# Replacements in an antibody Fv against ComFB

The target was the competence protein ComFB from Bacillales.

Target sequence: MAIRNVMEMIVRDVLLNNKQELKLTCSCDRCLNDIMAHALNHLPPRYIVNSDHQPYVRVMHEADRDGAINILRVVTQAAIVVSANPRCQEHKVLR

Starting Fv, numbered sequentially along each chain: VH: EVQLVESGGGLVQPGGSLRLSCAASGFTFDNYLMHWVRQAPGKGLEWVAATFAKMSYTTYADSVKGRFTISADTSKNTAYLQMNSLRAEDTAVYYCARTLAPEIFALAYWGQGTLVTVSS VL: DIQMTQSPSSLSASVGDRVTITCRASQSIVNDLAWYQQKPGKAPKLLIYSASTLQSGVPSRFSGSRSGTDFTLTISSLQPEDFATYYCQQYLLPFTFGQGTKVEIK

In silico complex, binder last:
């Protein structure tokens, strides 16, 4: 029996669907993962038993109406945090 | 040392325009969210707008959307607030503020404020 | 938008009293909450950030705590210089402030 925080999928989808509008200074895998991690640490977790697709689909429908604006706000702030001090070696500015 | 100095306040008629400046020193300007917060006489604090220059990010309170524009000139370490279509309820002391750290958005540094009075 | 409901709007207390001010967020903000002190004619001063972390230079009689969406600022022994208006503020953009609490000496 697997348990997972369904917010990981929701945050990833919000980040990827809004990636261009956010105008990220770096969109490498490390920076995207840092954004997701920061956002997840600033959102309440939502654990489900990941035994099939149905619990995930139902949680996503319930979240879309009330929480989507708040999740985008948290993702946007996470992007600001990461863009101020990116940790990726591939995109580190040599000065 | 972090310093924020506002300027550009004054008396303006309703419907008029005014541009506020926030001259910043002592830090790497474009690594921080910069904010405007206002306080009407005898009233509480109201957040107005923020900008993060690295992402060309701006956001506004509903009360000022469409009338105010926040911007930044990183070569001058200066944030601006262009205020158009001013109304009497925009009368306030306007503070420029900076977050405590790039990752902590509490407002640790504030300027002295500049007074904007919108009156006939 | 996240509303911050602050109470009381004012209170009177004596020097040495324990003072408690509360804020409630209309939805979860985790720990993204700050407390400010403002004296007349002055800019606000940051006291507490991240709900419970004391800003450098702020006396240890100030403390903050969180229970869910309820946040509390406590002054353990009120001093004469603590007469001011106190604001909570959530810092998930767009930011919102509580209405303020004016603390007066009895």
């Amino acid at each position: 029996m697997a348990i997972r925080n369904v917010m990981e999928m929701i945050v990833r989808d919000v980040l990827l669907n809004n990636k261009q509008e956010l105008k990220l200074t770096c969109s490498c895998d490390r920076c995207l993962n840092d954004i997701m991690a920061h956002a997840l640490n600033h959102l309440p977790p939502r654990y489900i038993v990941n035994s099939d697709h149905q619990p995930y689909v139902r949680v996503m429908h319930e979240a879309d109406r009330d929480g989507a604006i708040n999740i985008l706000r948290v993702v946007t702030q996470a992007a600001i945090v990461v863009s101020a001090n990116p940790r990726c070696q591939e995109h580190k500015v040599l000065r | 040392e972090v310093q924020l100095v506002e300027s550009g306040g004054g008396l303006v008629q309703p419907g008029g325009s005014l541009r506020l400046s926030c001259a910043a020193s002592g830090f790497t300007f474009d690594n921080y969210l910069m904010h405007w917060v206002r306080q009407a006489p005898g009233k509480g604090l109201e957040w107005v707008a923020a900008t993060f220059a690295k992402m060309s990010y701006t956001t506004y309170a509903d009360s000022v959307k469409g009338r105010f524009t926040i911007s930044a000139d990183t070569s001058k370490n200066t944030a601006y607030l262009q205020m158009n279509s001013l109304r009497a309820e925009d009368t306030a002391v306007y503070y420029c503020a900076r977050t405590l750290a790039p990752e902590i958005f509490a407002l640790a540094y504030w300027g002295q404020g500049t007074l904007v009075t919108v009156s006939s | 938008d996240i509303q911050m409901t602050q109470s009381p709007s004012s209170l009177s207390a004596s020097v040495g009293d324990r003072v408690t001010i509360t804020c409630r967020a209309s939805q979860s903000i985790v720990n993204d909450l700050a407390w400010y002190q403002q004296k007349p004619g002055k800019a606000p001063k940051l006291l507490i950030y991240s709900a419970s972390t004391l800003q450098s230079g702020v006396p240890s009689r100030f403390s903050g705590s969180r229970s869910g969406t309820d946040f509390t600022l406590t002054i353990s022994s009120l001093q004469p210089e603590d007469f001011a208006t106190y604001y909570c503020q959530q810092y998930l953009l767009p930011f919102t402030f509580g209405q303020g609490t004016k603390v007066e000496i009895k």

All structures and binding effects here were computed from modelled interfaces, not measured.

## Trial 1: heavy L33F + heavy M55Q + light L92T

Heavy L33F + M55Q with light L92T sharply reduced predicted binding. In the starting design, heavy Leu33 lay against target Ile80, heavy Met55 against target Leu22, Ala79, Ile80 and Ser83, and light Leu92 against target Val74. The variant could not be placed reliably. Glutamine and threonine may have been too polar for these largely hydrophobic sites.

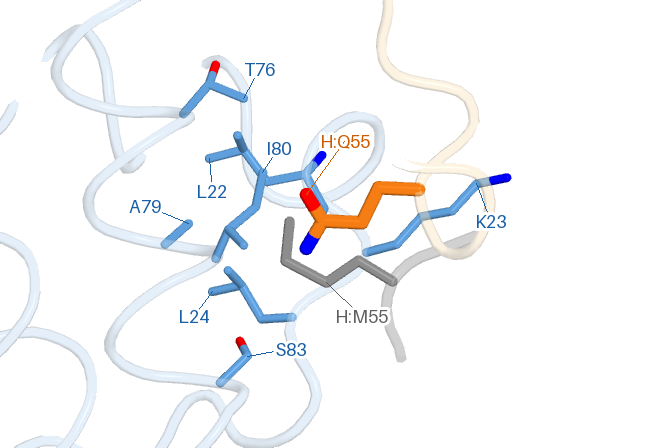
Heavy M55Q near target Leu22, Ala79 and Ile80, with the old side chain gray, the new one orange and target residues blue. Here and below, any dashes link polar atoms that lie close in one sampled model; the discussion ignores those that don't recur across predictions.

## Trial 2: heavy L33S + heavy M55L + light P94Y

The modelled interaction became much weaker with heavy L33S + M55L and light P94Y. Both heavy positions had touched target Ile80, while light Pro94 had rested on target Arg73. No dependable pose emerged. Serine offers little hydrophobic surface and losing proline frees the backbone, so the fault need not have been the leucine's.

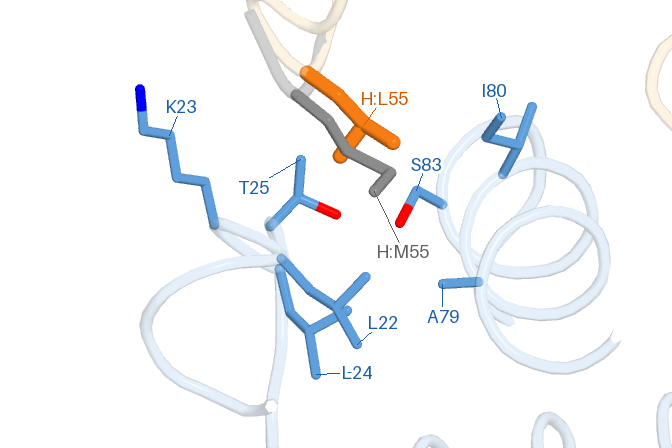
Heavy M55L, superposed on the earlier pose, near target Leu22, Ile80 and Ser83.

## Trial 3: heavy M55I + heavy E103G + light V30G

Heavy M55I + E103G with light V30G was computed to be highly unfavorable. Heavy Glu103 had leaned on target Val81, and light Val30 on target His42 and Leu43. The new arrangement was uncertain, but two glycines would remove that packing and could loosen both loops. The starting design remained the incumbent.

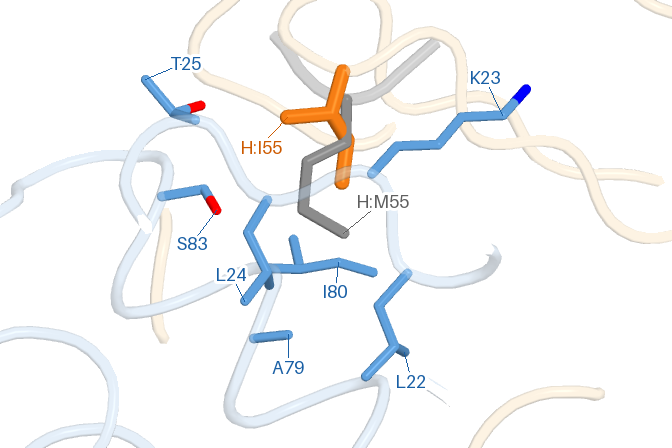
Heavy M55I beside target Leu22, Ala79, Ile80 and Ser83.

## Trial 4: heavy N31R + K54R + T99L

Heavy N31R + K54R + T99L improved predicted binding, and all three replacements were carried forward. Heavy Asn31 had only grazed target Ala84; arginine hydrogen-bonded to its backbone and lay against target Arg95. Heavy Arg54 kept lysine's bonds to the backbone of target Ser83 and Ala84, adding packing and a backbone bond at target Leu94.

Ser83 and Ala84 end a target helix, where exposed carbonyls plausibly suited arginine's reach and multiple donors. Heavy position 99 made no steady contact before or after, and light Gln27 lost its bond to target Asn70. No single replacement could be given the credit.

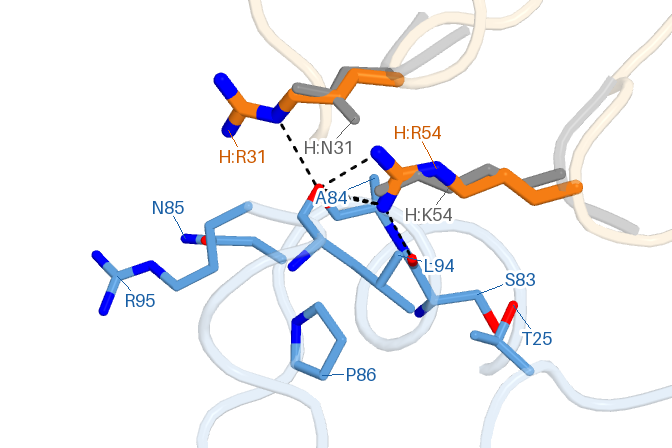
Heavy K54R and N31R with target Ser83, Ala84, Leu94 and Arg95.

## Trial 5: heavy R31T + R54L + F105W

Against the new incumbent, heavy R31T + R54L + F105W was expected to hurt badly. Heavy Thr31 hydrogen-bonded to target Arg95 and heavy Leu54 touched target Thr25, but the arginines' bonds to the target backbone were gone, a likely cost. Heavy Trp105 retained phenylalanine's contacts with target Gln77, Ile80 and Val81, although heavy Leu33 came away from Ile80.

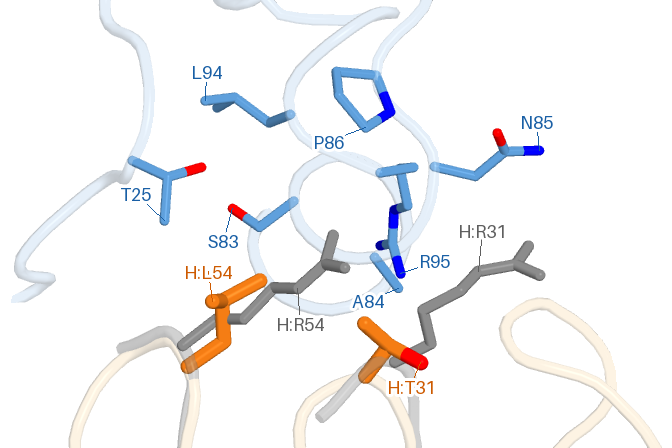
Heavy R54L and R31T near target Thr25, Ala84 and Arg95.

## Trial 6: heavy R54F + light P94Q

Predicted binding fell steeply with heavy R54F and light P94Q. The variant had no trustworthy pose, but phenylalanine cannot donate the hydrogen bonds that heavy Arg54 had made to the target backbone. Light Pro94 had only brushed target Arg73, though its ring may have helped shape CDR-L3.

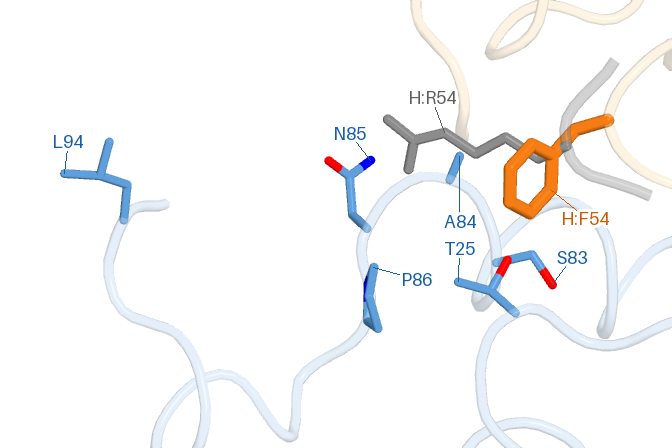
Heavy R54F beside target Ser83, Ala84 and Leu94.

## Trial 7: heavy L33M + heavy Y57R + light L93F

Heavy L33M + Y57R with light L93F greatly weakened the modelled interaction. Heavy Met33 still touched target Ile80. Heavy Arg57 kept tyrosine's contact with target Thr76 but left Ile80, reaching target Leu22 and the Glu21 backbone. Light Phe93 kept a backbone bond to target Arg73, while the one to target Gln77 gave way to packing. Heavy Phe52 also lost target Ser83. The new contacts apparently did not repay these losses along the helix.

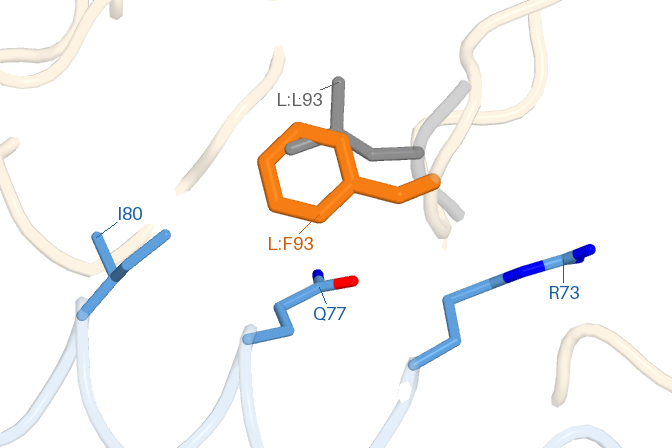
Light L93F with target Arg73, Gln77 and Ile80.

## Trial 8: heavy R31G + heavy F52L + light V30G

Combining heavy R31G + F52L with light V30G was computed to be very unfavorable. Heavy Phe52 had covered target Ile80, Ser83 and Ala84; leucine reached only Ala84, and neither glycine made appreciable contact. Heavy Arg54 gained packing on target Ala84 but lost its bonds to Ser83 and Leu94, and heavy Met55 left target Leu22. Removing so much bulk probably unsettled the neighbors too.

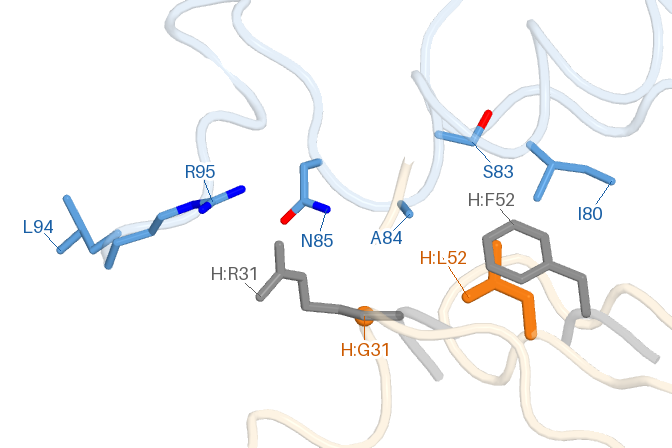
Heavy F52L and R31G near target Ile80, Ser83 and Ala84.

## Trial 9: heavy Y57W + heavy F105L + light L92I

Heavy Y57W + F105L with light L92I left predicted binding much reduced. Heavy Tyr57 and Phe105 had both met target Ile80, whereas light Leu92 had merely skimmed target Gln77. With no reliable pose the cause stayed open, though hydrophobic character alone was evidently insufficient.

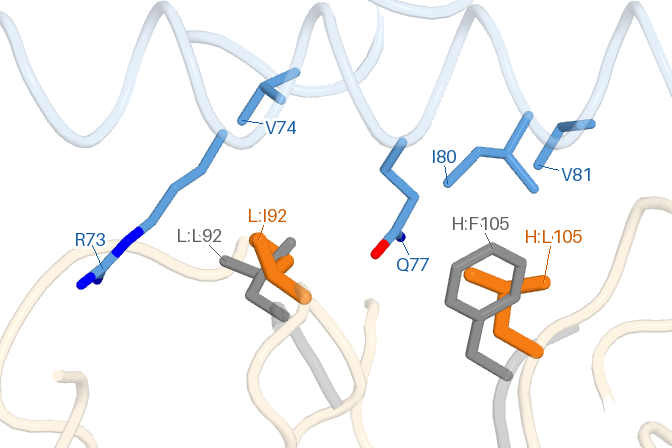
Heavy F105L and light L92I with target Val74, Gln77, Ile80 and Val81.

## Trial 10: heavy D30S + R31N + L99I

The modelled interaction got weaker with heavy D30S + R31N + L99I. Heavy positions 30 and 99 had no steady target contact in either form. Heavy Asn31 scarcely reached target Ala84, giving up arginine's backbone bond. Heavy Arg54 also lost its bond to target Leu94, and heavy Met55 its contact with target Leu22, suggesting effects beyond the replaced residues.

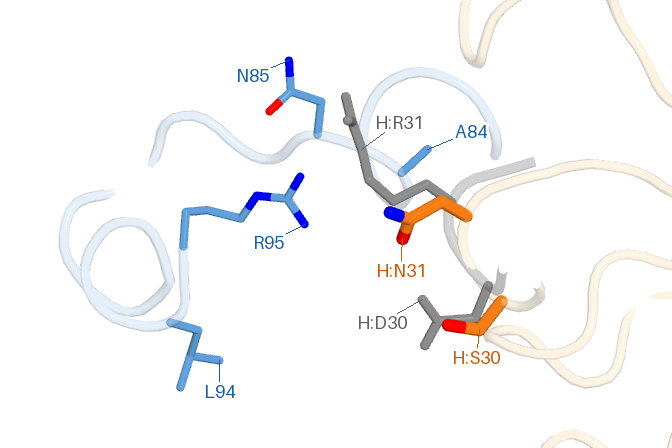
Heavy R31N and D30S near target Ala84, Leu94 and Arg95.

## Trial 11: heavy L33K + light V30A + light L92F

Heavy L33K with light V30A + L92F was expected to hurt severely. Light Val30 and Leu92 had made only glancing contact with target His42 and Gln77, respectively. The variant's placement was unresolved, but putting a charge where heavy Leu33 had met target Ile80 was a plausible penalty.

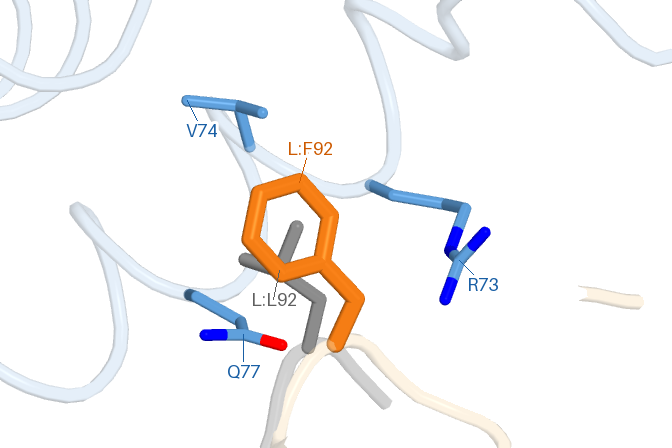
Light L92F, superposed on the earlier pose, near target Arg73, Val74 and Gln77.

## Trial 12: heavy R31Y + heavy F52Y + light L93N

With heavy R31Y + F52Y and light L93N, predicted binding dropped greatly. Heavy Arg31 and Phe52 had converged on target Ala84, and the light Leu93 backbone had bonded to target Arg73 and Gln77. The tyrosines may have fitted poorly at the helix end, but there was no credible pose to confirm it.

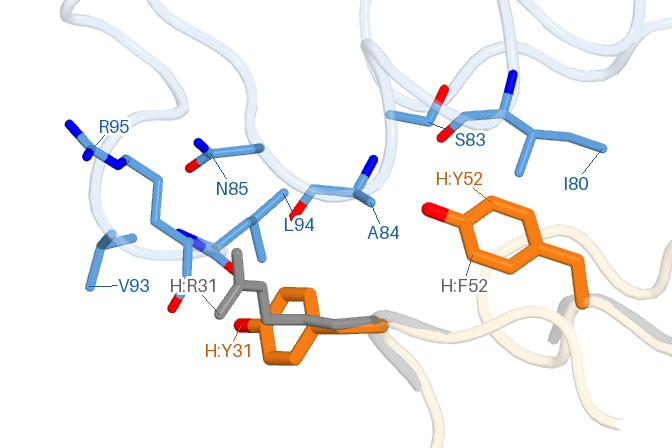
Heavy F52Y and R31Y, superposed on the earlier pose, near target Ile80, Ala84 and Arg95.

## Trial 13: heavy R31N + heavy T58E + light V30T

Heavy R31N + T58E with light V30T was computed to be unfavorable. Heavy Asn31 again fell short of bonding to target Ala84, heavy Arg54 lost its bond to target Leu94, and heavy Leu33 left target Ile80. Heavy position 58 still lacked steady contact, and light Thr30 grazed target His42 as valine had, making the missing arginine the likeliest cause.

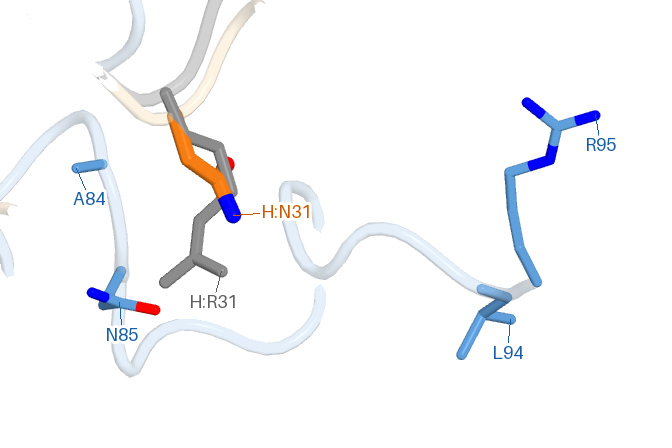
Heavy R31N beside target Ala84, Asn85 and Arg95.

## Trial 14: heavy R31N + L99D

Heavy R31N + L99D made the modelled interaction far weaker. Heavy Asn31 bonded to target Arg95 instead of Ala84, and heavy Pro102 gained contact with target Ala84, but heavy Arg54 again lost its bond to target Leu94. Heavy Asp99, like leucine, had no steady target contact. The contacts did not explain the size of the drop; a charge at the base of CDR-H3 may have been poorly accommodated.

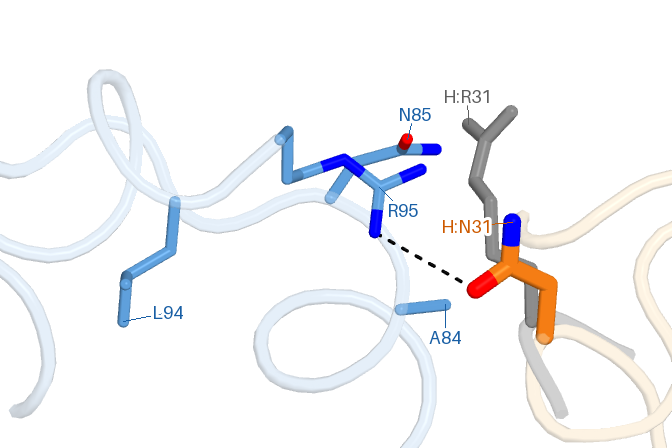
Heavy R31N with target Ala84, Leu94 and Arg95.

## Trial 15: light Q27N + D32S

Light Q27N + D32S was expected to help, and this variant became the incumbent. Light Gln27 had hovered at the edge of target Gly67 and Ala68. The shorter asparagine settled against Gly67 and bonded to the Ala68 backbone, while light Ser28 gained a backbone-to-backbone bond with Gly67. Light Ser32 gave up aspartate's faint contact with target His42. Either replacement, or both, may have let CDR-L1 fit this target loop more closely.

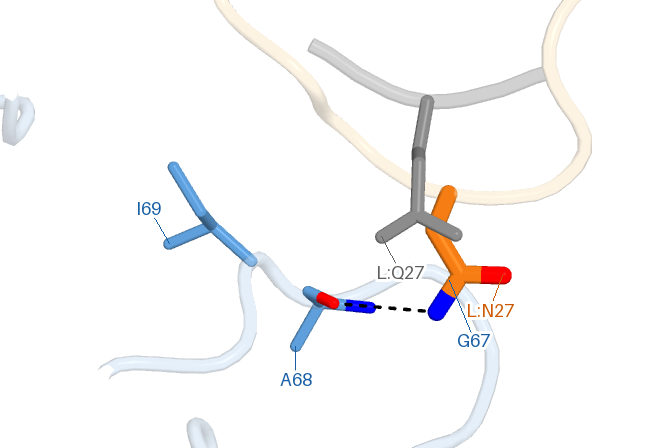
Light Q27N beside target Gly67, Ala68 and Ile69.

## Trial 16: heavy Y57Q + light N27T + light L93Q

Predicted binding was greatly reduced by heavy Y57Q with light N27T + L93Q. Heavy Tyr57 had covered target Thr76 and Ile80, light Asn27 had bonded to target Ala68, and the light Leu93 backbone to target Gln77. No convincing pose was found; losing the aromatic ring and the asparagine amide could have weakened separate parts of the interface.

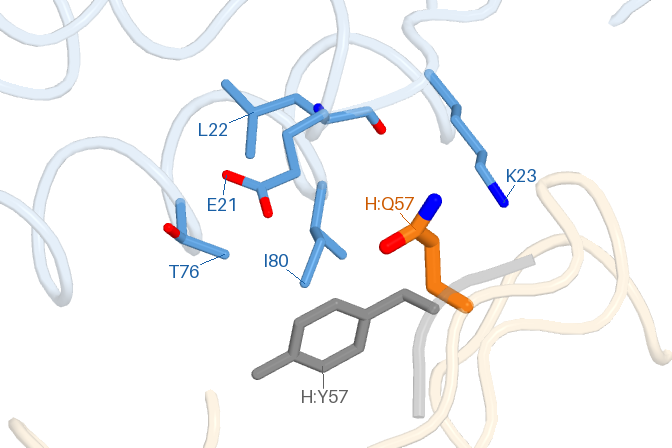
Heavy Y57Q, superposed on the earlier pose, near target Leu22, Thr76 and Ile80.

## Trial 17: heavy R31N + heavy R54K + light N27Q

Heavy R31N + R54K with light N27Q, all returns to starting residues, was computed to be strongly unfavorable. Heavy Asn31 lost the bond to target Ala84. Heavy Lys54 held target Ser83 and Ala84 and touched Thr25, but missed Leu94, so charge alone did not appear to reproduce arginine's contacts. Light Gln27 switched to target Asn70, and light Ser28 lost target Gly67 and Ile69.

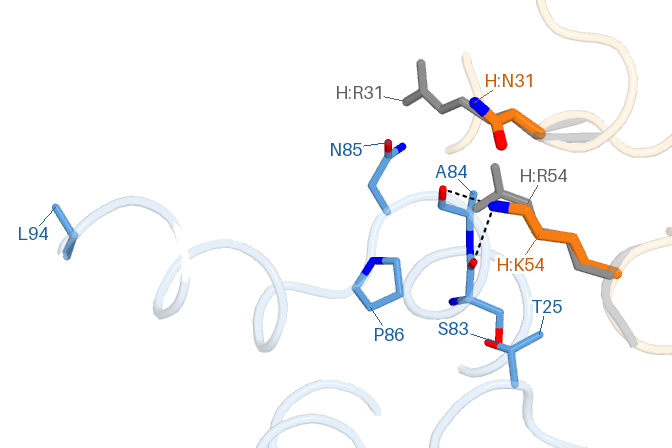
Heavy R54K and R31N with target Thr25, Ser83, Ala84 and Leu94.

## Trial 18: heavy T58E + light S28L + light F95Y

The modelled interaction got stronger with heavy T58E and light S28L + F95Y, and all three were kept. Light Leu28 preserved serine's backbone bond to target Gly67 and its contact with target Ile69, while light Leu92 gained packing on target Val74. Heavy position 58 still had no steady contact, and light Tyr95, like phenylalanine, only brushed target Gln77. Leucine may have been a better hydrophobic partner for Ile69, but the contacts did not single out a cause.

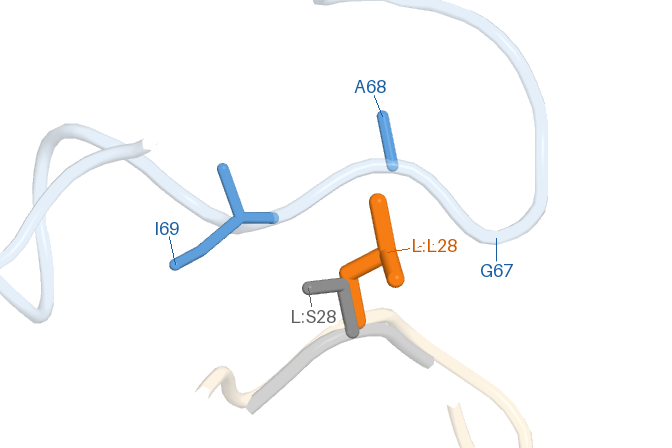
Light S28L beside target Gly67, Ala68 and Ile69.

## The final design and what ComFB asks of a binder

The best design came from trial 18, with predicted binding greatly improved over the start. It carried heavy N31R + K54R + T58E + T99L and light Q27N + S28L + D32S + F95Y.

Final Fv: VH: EVQLVESGGGLVQPGGSLRLSCAASGFTFDRYLMHWVRQAPGKGLEWVAATFARMSYETYADSVKGRFTISADTSKNTAYLQMNSLRAEDTAVYYCARLLAPEIFALAYWGQGTLVTVSS VL: DIQMTQSPSSLSASVGDRVTITCRASNLIVNSLAWYQQKPGKAPKLLIYSASTLQSGVPSRFSGSRSGTDFTLTISSLQPEDFATYYCQQYLLPYTFGQGTKVEIK

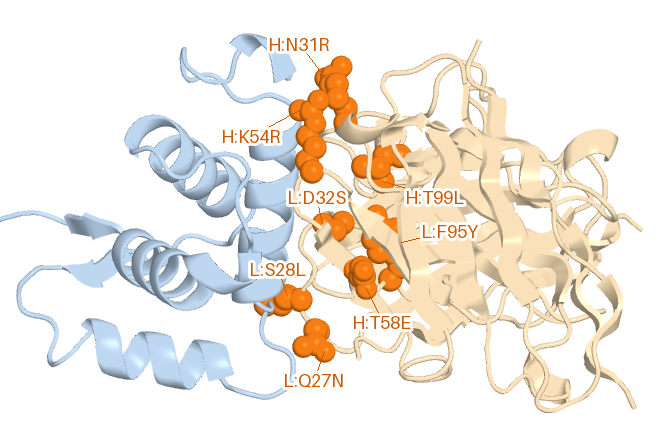
The final complex, with the target pale blue, the binder pale orange and side chains that differ from the start as orange spheres.

The predictions favored a hydrophobic cluster around target Ile80: leucine at heavy 33, methionine at heavy 55, and the aromatic rings of heavy Phe52, Tyr57 and Phe105. At the end of that helix they favored arginines at heavy 31 and 54, which between them hydrogen-bonded to the backbone of target Ser83, Ala84 and Leu94.

On the light chain they favored a short amide at 27 and leucine at 28 against the target loop from Gly67 to Ile69. Light residues 91 to 94 held target Arg73 and Gln77 through their own backbone, so preserving that loop's shape probably mattered.

Because replacements always came in groups, these preferences remained inferences. The predictions argued against shrinking, enlarging or adding polarity to the cluster around target Ile80, exchanging either heavy-chain arginine, cutting contact residues back to glycine, and placing aspartate at heavy 99.